# Editing an antibody Fv against an acyl carrier protein

This site on an alphaproteobacterial acyl carrier protein mixes exposed hydrophobic side chains with many carboxylates and a few basic groups. A binder has to cover the nonpolar surface without stranding the neighbouring charges away from water or a partner. Structures and outcomes here are computed predictions, not assay results.

Target: METSTRVIAVLQKSLMLDPERFAPTALLVDDLGVSSLDRFELLMDLEDEFKIEMNETELVSVRTVGDLTAYIQARLAA

Starting Fv: VH: EVQLQESGPSLVKPSQTLSLTCSVTGDSVTSSRWSWIRKFPGNKLEYMGYIYVFGFTQYHPSLKSRISITRDTSKNQHYLQLSSVTTEDTATYYCANGGRGYWGEGTLVTVSA VL: DIVLTQSPATLSVTPGDSVSLSCRASQSINYHLHWYQQKSHESPRLLIKYADESLSGIPSRFSGSGSGTDFTLSINSVETEDFGMYFCQQKYGRIYTFGGGTKLEIK

Predicted complex (target, then binder):
């Protein structure tokens, strides 16, 4: 299953929004309403789904669903 | 390679605060989860808690009023503080990284008058 | 919190026997179950992550299986170096927990 599909599934379960809201250009905070508390839960859910470890200095540039997918792809390739 | 080393006192008196340091080499404390676990006499393990990205922490509910896990990213260290200790806190204390299976050697801390 | 129940508490075997250790979770944890070995005077050693993924350097006689609530660690042809404590750990919830352990000892 493609990485982007798995990312959207985690986002959908965490945020309980309709799937069409998760376009690659959708902003995690401004468009999808990810709060600072939701962010911790989301990051932990993504780590569990993909069996990866997040790095906070690398996460500072992740703003959109597409950015998040690309970040996870890079972590999986590492 | 990742290496973790615990340091701190081996003997603490009841009611005092236990303070331990985990020194990390080969990885950054800004990645994922960095944890404290203890093993009691009788071979029971307790996951005490962890520090996560951006300094977020999670603690075992039974310890939440007494535990603090912090870090210093410039020294690549994370720390455990456990306040108001009793003899029931006597254990071997380990630091570990977030599920990669790297553990420190552990340090025995005895709480005794 | 999620309770992990390990059985049996003690398993006495002769080297060469094959054994299975059980870990049962109080609720579904999907595949977020990990197995550790701890020999006397040593730090815990991660054997199996995510129910069935062996770490590099772990002997092939160790294997894990299960999902949901029922998990098994299998040791085919136990060797004398395998005696010690075995713990399961869940990382599904935000409060991680260990099982009570199974002691593998020589018969």
């Amino acid at each position: 299953m493609e990485t982007s599909t798995r990312v959207i599934a985690v986002l959908q379960k965490s945020l309980m929004l309709d799937p069409e809201r998760f376009a690659p250009t959708a902003l995690l905070v401004d468009d999808l309403g990810v709060s600072s508390l939701d962010r911790f839960e989301l990051l932990m859910d993504l780590e569990d789904e993909f069996k990866i470890e997040m790095n906070e200095t690398e996460l500072v540039s992740v703003r959109t669903v597409g950015d998040l997918t690309a970040y996870i792809q890079a972590r999986l390739a590492a | 390679e990742v290496q973790l080393q615990e340091s701190g006192p081996s003997l603490v008196k009841p009611s005092q605060t236990l303070s331990l340091t985990c020194s990390v080499t080969g990885d950054s404390v800004t990645s994922s989860r960095w944890s404290w676990i203890r093993k009691f006499p009788g071979n029971k393990l307790e996951y005490m808690g962890y520090i996560y990205v951006f300094g977020f922490t999670q603690y075992h509910p039974s310890l939440k009023s007494r535990i603090s896990i912090t870090r210093d990213t410039s020294k690549n260290q994370h720390y455990l503080q456990l306040s108001s200790v009793t003899t029931e806190d006597t254990a071997t204390y380990y630091c570990a990284n977030g599920g990669r299976g790297y553990w420190g050697e552990g340090t025995l801390v005895t709480v005794s008058a | 919190d999620i309770v992990l129940t390990q059985s049996p508490a003690t398993l006495s075997v002769t080297p060469g026997d094959s054994v299975s250790l059980s870990c049962r979770a109080s609720q579904s944890i999907n595949y977020h179950l990990h197995w550790y070995q701890q020999k006397s005077h040593e730090s815990p050693r991660l054997l199996i992550k995510y129910a069935d993924e062996s770490l590099s350097g772990i002997p092939s006689r160790f294997s894990g299986s299960g999902s949901g609530t029922d998990f098994t660690l299998s040791i085919n042809s136990v060797e004398t170096e395998d005696f010690g404590m075995y713990f399961c750990q869940q990382k599904y919830g935000r409060i991680y927990t260990f099982g009570g352990g199974t002691k593998l000892e020589i018969k």

Numbering is sequential along each chain. Each variant is built on and compared with the baseline, the best design so far.

## Heavy-chain F54R + light-chain R94N

If you make F54R + R94N, predicted binding drops sharply. Heavy-chain F54 lies against target R39, F40, E56 and L59, while light-chain R94 forms salt bridges with target E41 and D45. The variant has no reliable pose, but it plausibly puts charge into a largely nonpolar patch while removing a charge that has partners. Neither edit is kept.

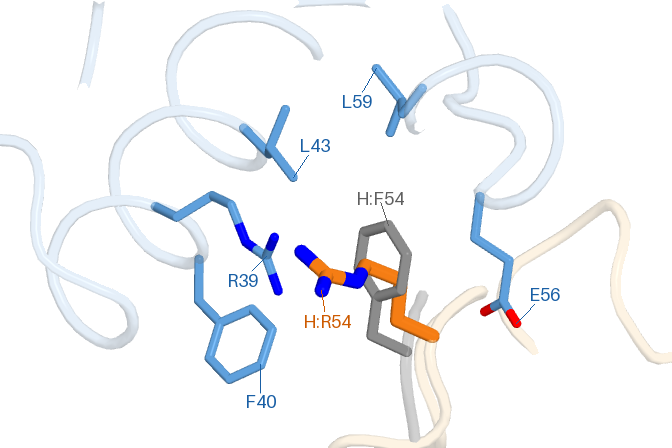
Heavy-chain F54R overlaid on the baseline pose, with the old side chain gray, the new one orange, and target R39, F40, L43, E56 and L59 blue. Throughout, dashed lines are the polar contacts of just the one model drawn; the discussion ignores those that don't recur across predictions.

## Heavy-chain S32Y + G98N

Predicted affinity for S32Y + G98N is down. Heavy-chain S32 hydrogen-bonds to target E47 and the M54 backbone, and heavy-chain G98 grazes target E53. Larger side chains may crowd this close approach, though their placement is uncertain. The baseline stands.

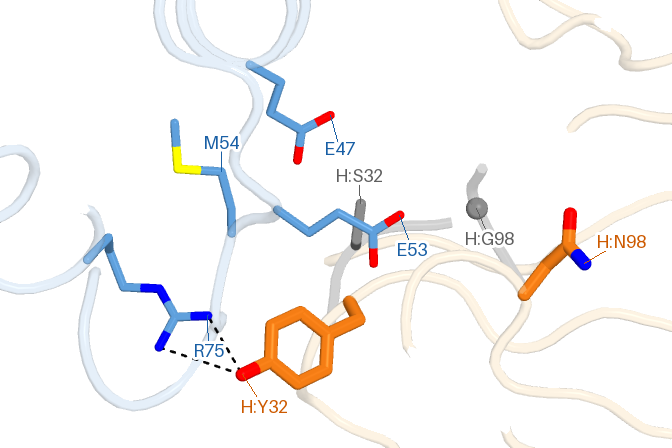
Heavy-chain S32Y + G98N with target E47, E53, M54 and R75.

## Heavy-chain Y52H + F54R

Y52H + F54R seems to diminish predicted affinity greatly. Heavy-chain Y52 covers target L43, M44 and E47 and hydrogen-bonds to E47. The new contacts are unresolved, but histidine and arginine probably suit the hydrophobic patch less well than the two rings they replace. Both edits are dropped.

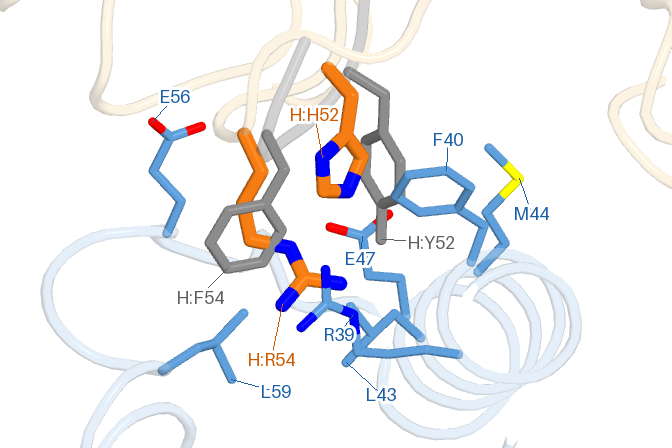
Heavy-chain Y52H + F54R overlaid on the baseline pose, with target R39, F40, L43, M44, E47, E56 and L59.

## Heavy-chain R33T + Y52K

With R33T + Y52K, modelled binding falls steeply. Both original residues engage target E47, heavy-chain R33 through a salt bridge. Lysine could in principle replace that charge, but it lacks a flat face to lay over target L43 and M44. No dependable pose emerges, and the baseline stays.

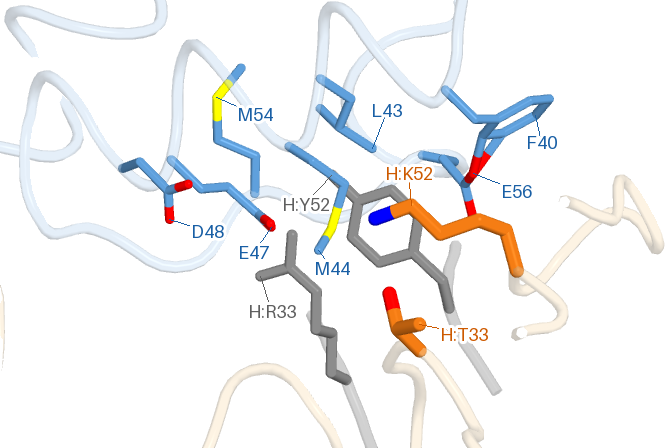
Heavy-chain R33T + Y52K with target F40, L43, M44, E47, D48, M54 and E56.

## Light-chain Y50S + E53V

Y50S + E53V registers a loss in computed affinity. Light-chain Y50 and E53 both rest against target K51, and the glutamate pairs with its charge. Serine is short and valine neutral, so that hold is probably lost, although the variant cannot be placed reliably. It is set aside.

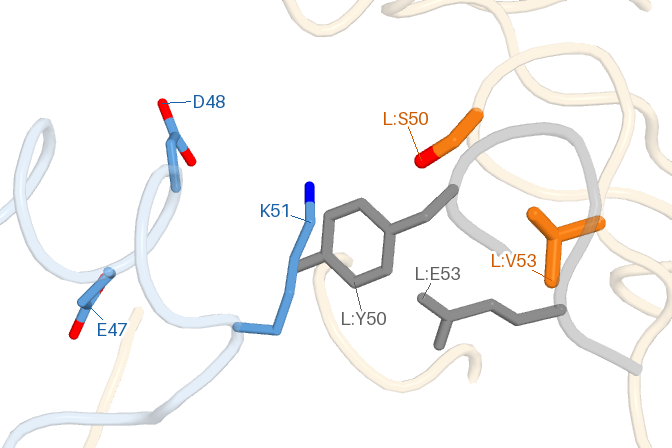
Light-chain Y50S + E53V with target E47, D48 and K51.

## Heavy-chain V53T + R100L

V53T + R100L appears to weaken predicted binding severely. Heavy-chain V53 touches target M54 and E56, and heavy-chain R100 forms a salt bridge with target E53. Leucine would relieve a like-charge approach to target R75 but forfeit that bridge, while threonine adds polarity beside a methionine. Without a trustworthy pose, either could be responsible. Neither is retained.

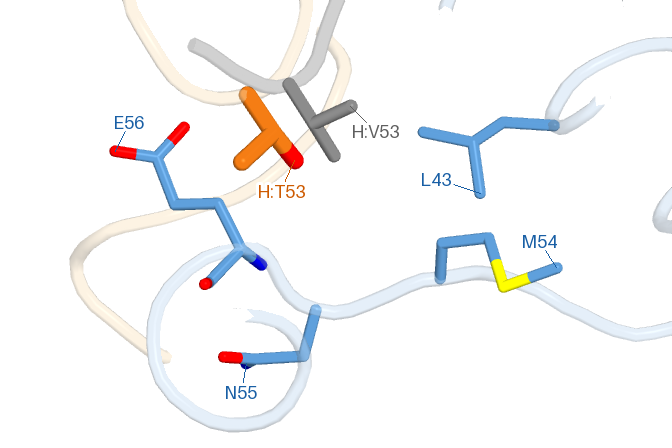
Heavy-chain V53T overlaid on the baseline pose, with target L43, M54, N55 and E56.

## Heavy-chain S32D + light-chain R94G

If you make S32D + R94G, expected binding goes far down. Aspartate would put a negative charge where heavy-chain S32 bonds to target E47, and glycine cannot pair with target E41 or D45. The geometry is uncertain, but both edits make the binder more negative against an acidic surface. The baseline is unchanged.

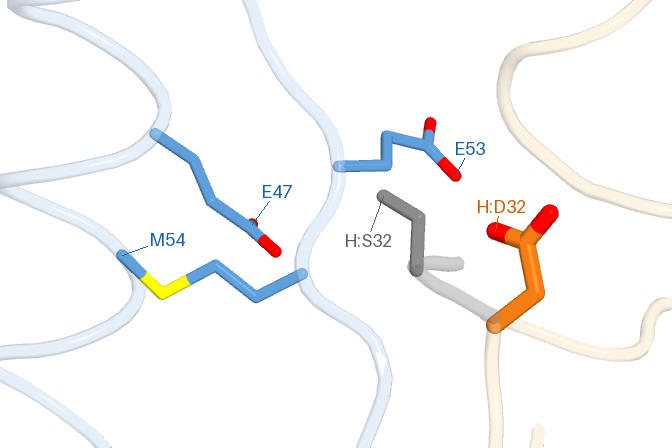
Heavy-chain S32D with target E47, E53 and M54.

## Heavy-chain V53Y + F54L

The affinity prediction for V53Y + F54L is sharply down. Tyrosine may be too bulky for the valine's place against target M54 and E56, and leucine may cover target F40 and L59 less fully than phenylalanine. No settled pose separates these explanations, and the pair is discarded.

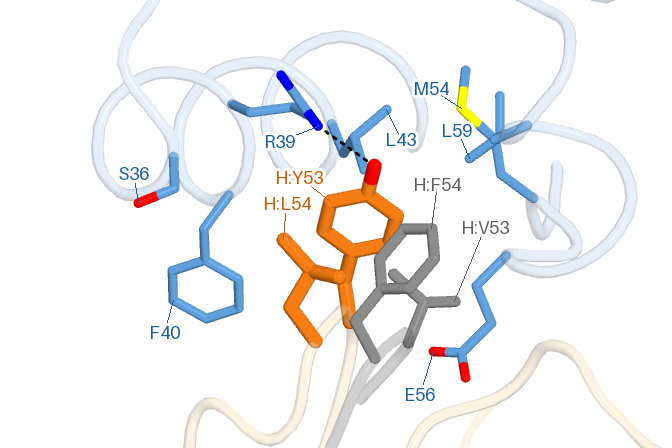
Heavy-chain V53Y + F54L with target S36, R39, F40, L43, M54, E56 and L59.

## Heavy-chain N97E + light-chain R94M

N97E + R94M seems to cut computed affinity heavily. Heavy-chain N97 only brushes target E53, where glutamate would meet a like charge. Methionine might preserve light-chain R94's contact with target M44, but not its salt bridges. The new arrangement is unclear, and the baseline holds.

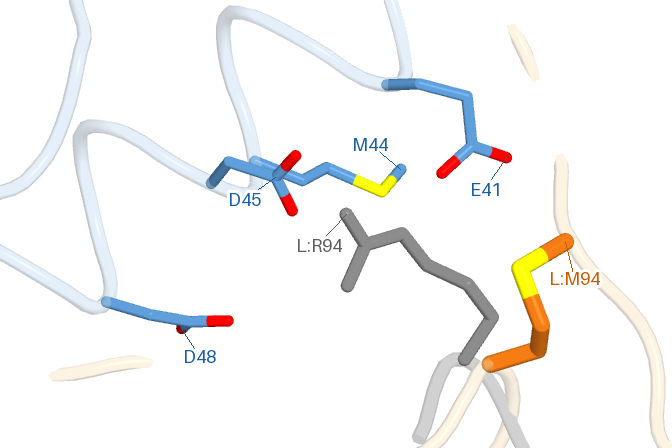
Light-chain R94M overlaid on the baseline pose, with target E41, M44, D45 and D48.

## Heavy-chain R33L + light-chain Y50K

Make R33L + Y50K, and predicted binding declines steeply. Leucine cannot replace heavy-chain R33's salt bridge to target E47, and lysine would bring a positive charge to where light-chain Y50 meets target K51. Charge mismatch is a reasonable inference, with no firm pose to confirm it. Neither edit carries forward.

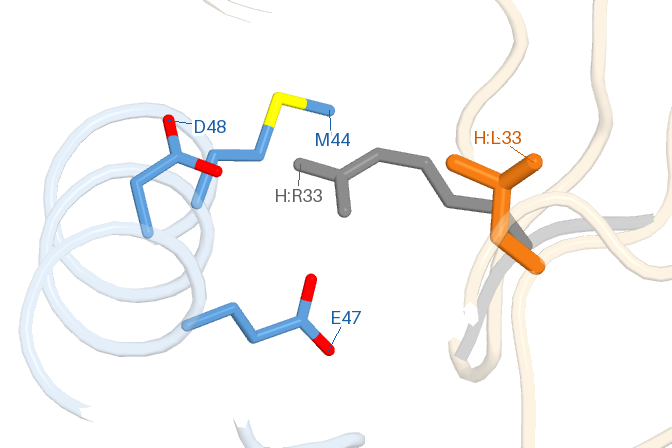
Heavy-chain R33L overlaid on the baseline pose, with target M44, E47 and D48.

## Heavy-chain G98L + light-chain R94P

G98L + R94P shows a large fall in modelled affinity. Leucine adds bulk near target E53, while proline removes the bridges to target E41 and D45 and constrains its loop. The pose is unresolved and the variant is dropped. Every replacement of light-chain R94 accompanies a large loss, though always alongside another edit.

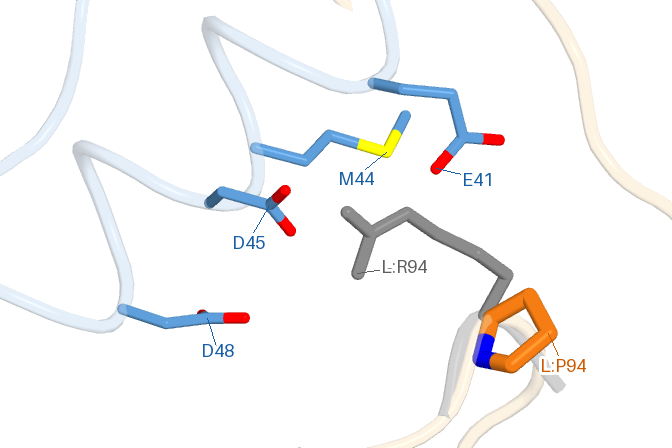
Light-chain R94P overlaid on the baseline pose, with target E41, M44, D45 and D48.

## Heavy-chain V53L + G99R

V53L + G99R seems to enhance predicted affinity greatly. Leucine keeps the valine's contacts with target M54 and E56 and also reaches N55. Heavy-chain G99 has no steady contact, whereas arginine lies against target K51 and E53 and hydrogen-bonds to the K51 backbone.

Elsewhere, heavy-chain T30 gains a hydrogen bond to target N55, heavy-chain Y52 one to the target M44 backbone, and heavy-chain R33 a salt bridge to target D48. Heavy-chain R100 no longer sits close to target R75. Light-chain H32 loses touch with target D48, and light-chain R94 loses its bridge to target D45.

Longer aliphatic reach and added positive charge both plausibly help, but their shares cannot be separated. This variant becomes the baseline.

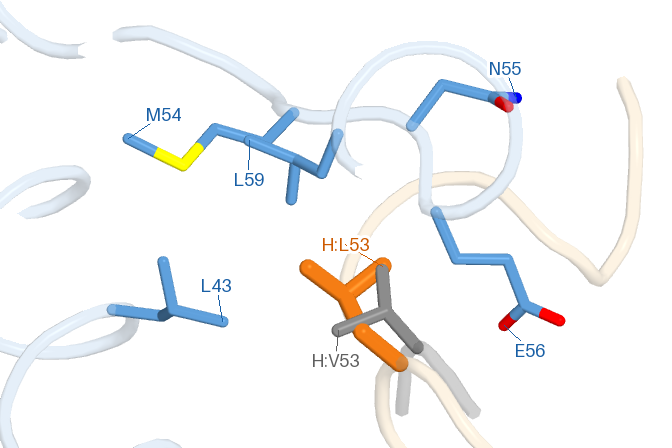
Heavy-chain V53L with target L43, M54, N55, E56 and L59.

## Heavy-chain T30N + Y52M

If you make T30N + Y52M, computed binding drops a long way. Heavy-chain T30 bonds to target N55 and the E56 backbone, while heavy-chain Y52 spans target F40, L43, M44 and E47. Asparagine may disturb those bonds, and flexible methionine may be a poor substitute for a ring. Neither can be placed with confidence, and neither is kept.

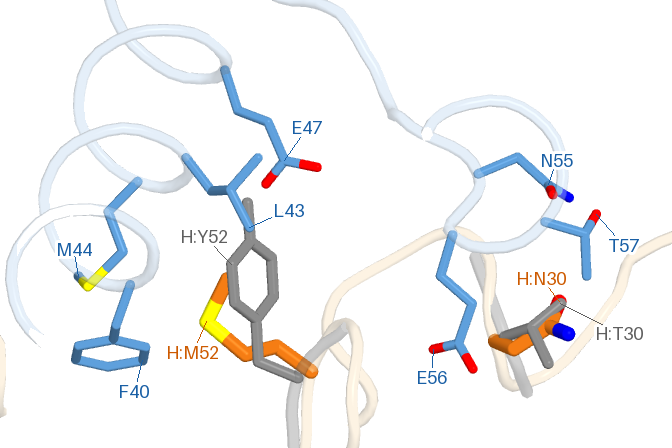
Heavy-chain T30N + Y52M with target F40, L43, M44, E47, N55, E56 and T57.

## Heavy-chain L53W + light-chain Y31D

Expected affinity for L53W + Y31D is far lower. Tryptophan may overfill the leucine's space along target M54, N55 and E56, echoing the tyrosine variant. Light-chain Y31 has no steady contact, but an added acid could still be repelled by this target. The pose is uncertain, and the baseline remains.

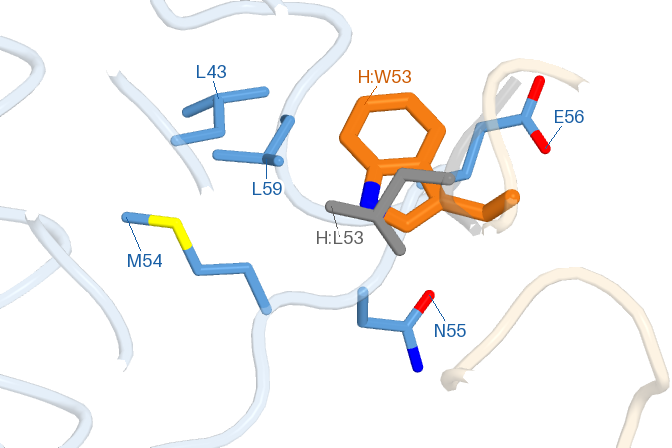
Heavy-chain L53W with target L43, M54, N55, E56 and L59.

## Heavy-chain G55R + N97E

G55R + N97E seems to leave predicted affinity about intact. Heavy-chain position 55 only skims target E56, as glycine or arginine. Heavy-chain E97 brings a like charge near target E53, while a similar approach by heavy-chain D27 disappears. Heavy-chain S32 loses its contacts with target E47 and E53.

These shifts may roughly cancel. The result also hints that light-chain R94M drives the earlier loss with N97E, although the baseline differs. The edits are not adopted.

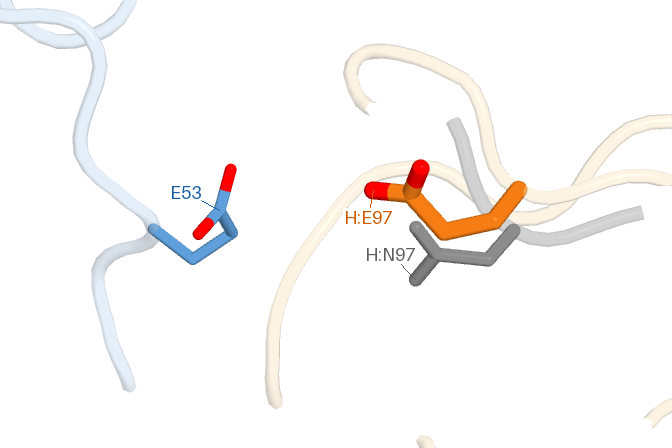
Heavy-chain N97E with target E53.

## Heavy-chain Y52F + light-chain K91A

With Y52F + K91A, predicted binding goes up. Phenylalanine still covers target L43, M44 and E47, but gives up the tyrosine's hydrogen bonds and its contact with target F40. This suggests that the ring matters more than the hydroxyl. Light-chain position 91 has no steady contact before or after, so direct contacts explain no effect there.

Heavy-chain T30 now touches target T57, and heavy-chain R33 bonds to the target M44 backbone. Heavy-chain R99 leaves target K51 for the E47 backbone, and heavy-chain D27 is no longer close to target E53. Neither edit can be credited alone, and both carry forward.

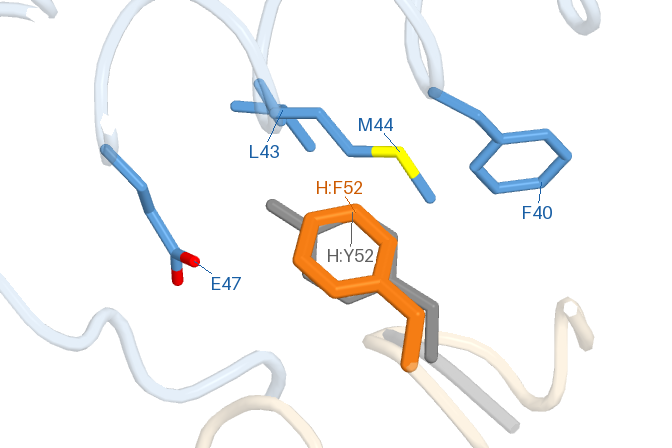
Heavy-chain Y52F with target F40, L43, M44 and E47.

## Heavy-chain Y52F + V53L + G99R with light-chain K91A

The best design overall combines these edits. It has a confidently modelled interface and is predicted to bind far better than the starting Fv.

Final Fv: VH: EVQLQESGPSLVKPSQTLSLTCSVTGDSVTSSRWSWIRKFPGNKLEYMGYIFLFGFTQYHPSLKSRISITRDTSKNQHYLQLSSVTTEDTATYYCANGRRGYWGEGTLVTVSA VL: DIVLTQSPATLSVTPGDSVSLSCRASQSINYHLHWYQQKSHESPRLLIKYADESLSGIPSRFSGSGSGTDFTLSINSVETEDFGMYFCQQAYGRIYTFGGGTKLEIK

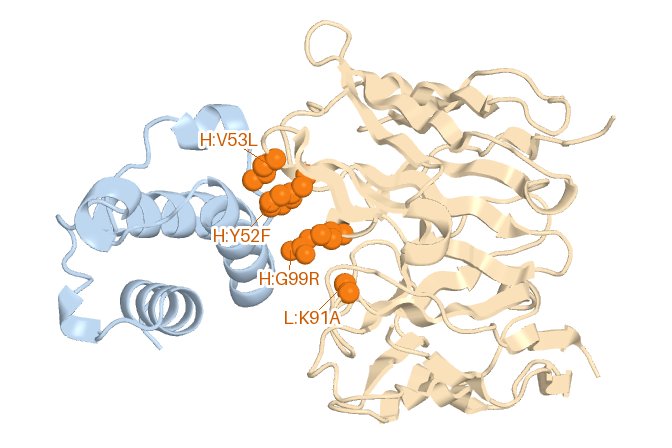
The whole final complex, with the target pale blue, the binder pale orange and side chains that differ from the start as orange spheres.

## What this target wants from a binder

The predictions favor a hydrophobic centre bordered by arginines, though paired edits make each positional preference an inference. At the centre, they favor phenyl rings at heavy-chain 52 and 54 over target F40, L43, M44 and L59. Beside these, a medium aliphatic side chain, leucine, suits heavy-chain 53.

Around that centre, arginines at heavy-chain 33 and 99 and light-chain 94 meet target E41, D45, E47, D48 and E53, and heavy-chain R71 pairs with target E56. Small polar heavy-chain T30 and S32 bond along the target's M54 to E56 stretch, while light-chain Y50 and E53 hold target K51.

The predictions disfavor charged or non-aromatic replacements for the central rings, bulky aromatics at heavy-chain 53, larger residues at heavy-chain 32 and 98, and removal of the side chains that pair with the target's charges.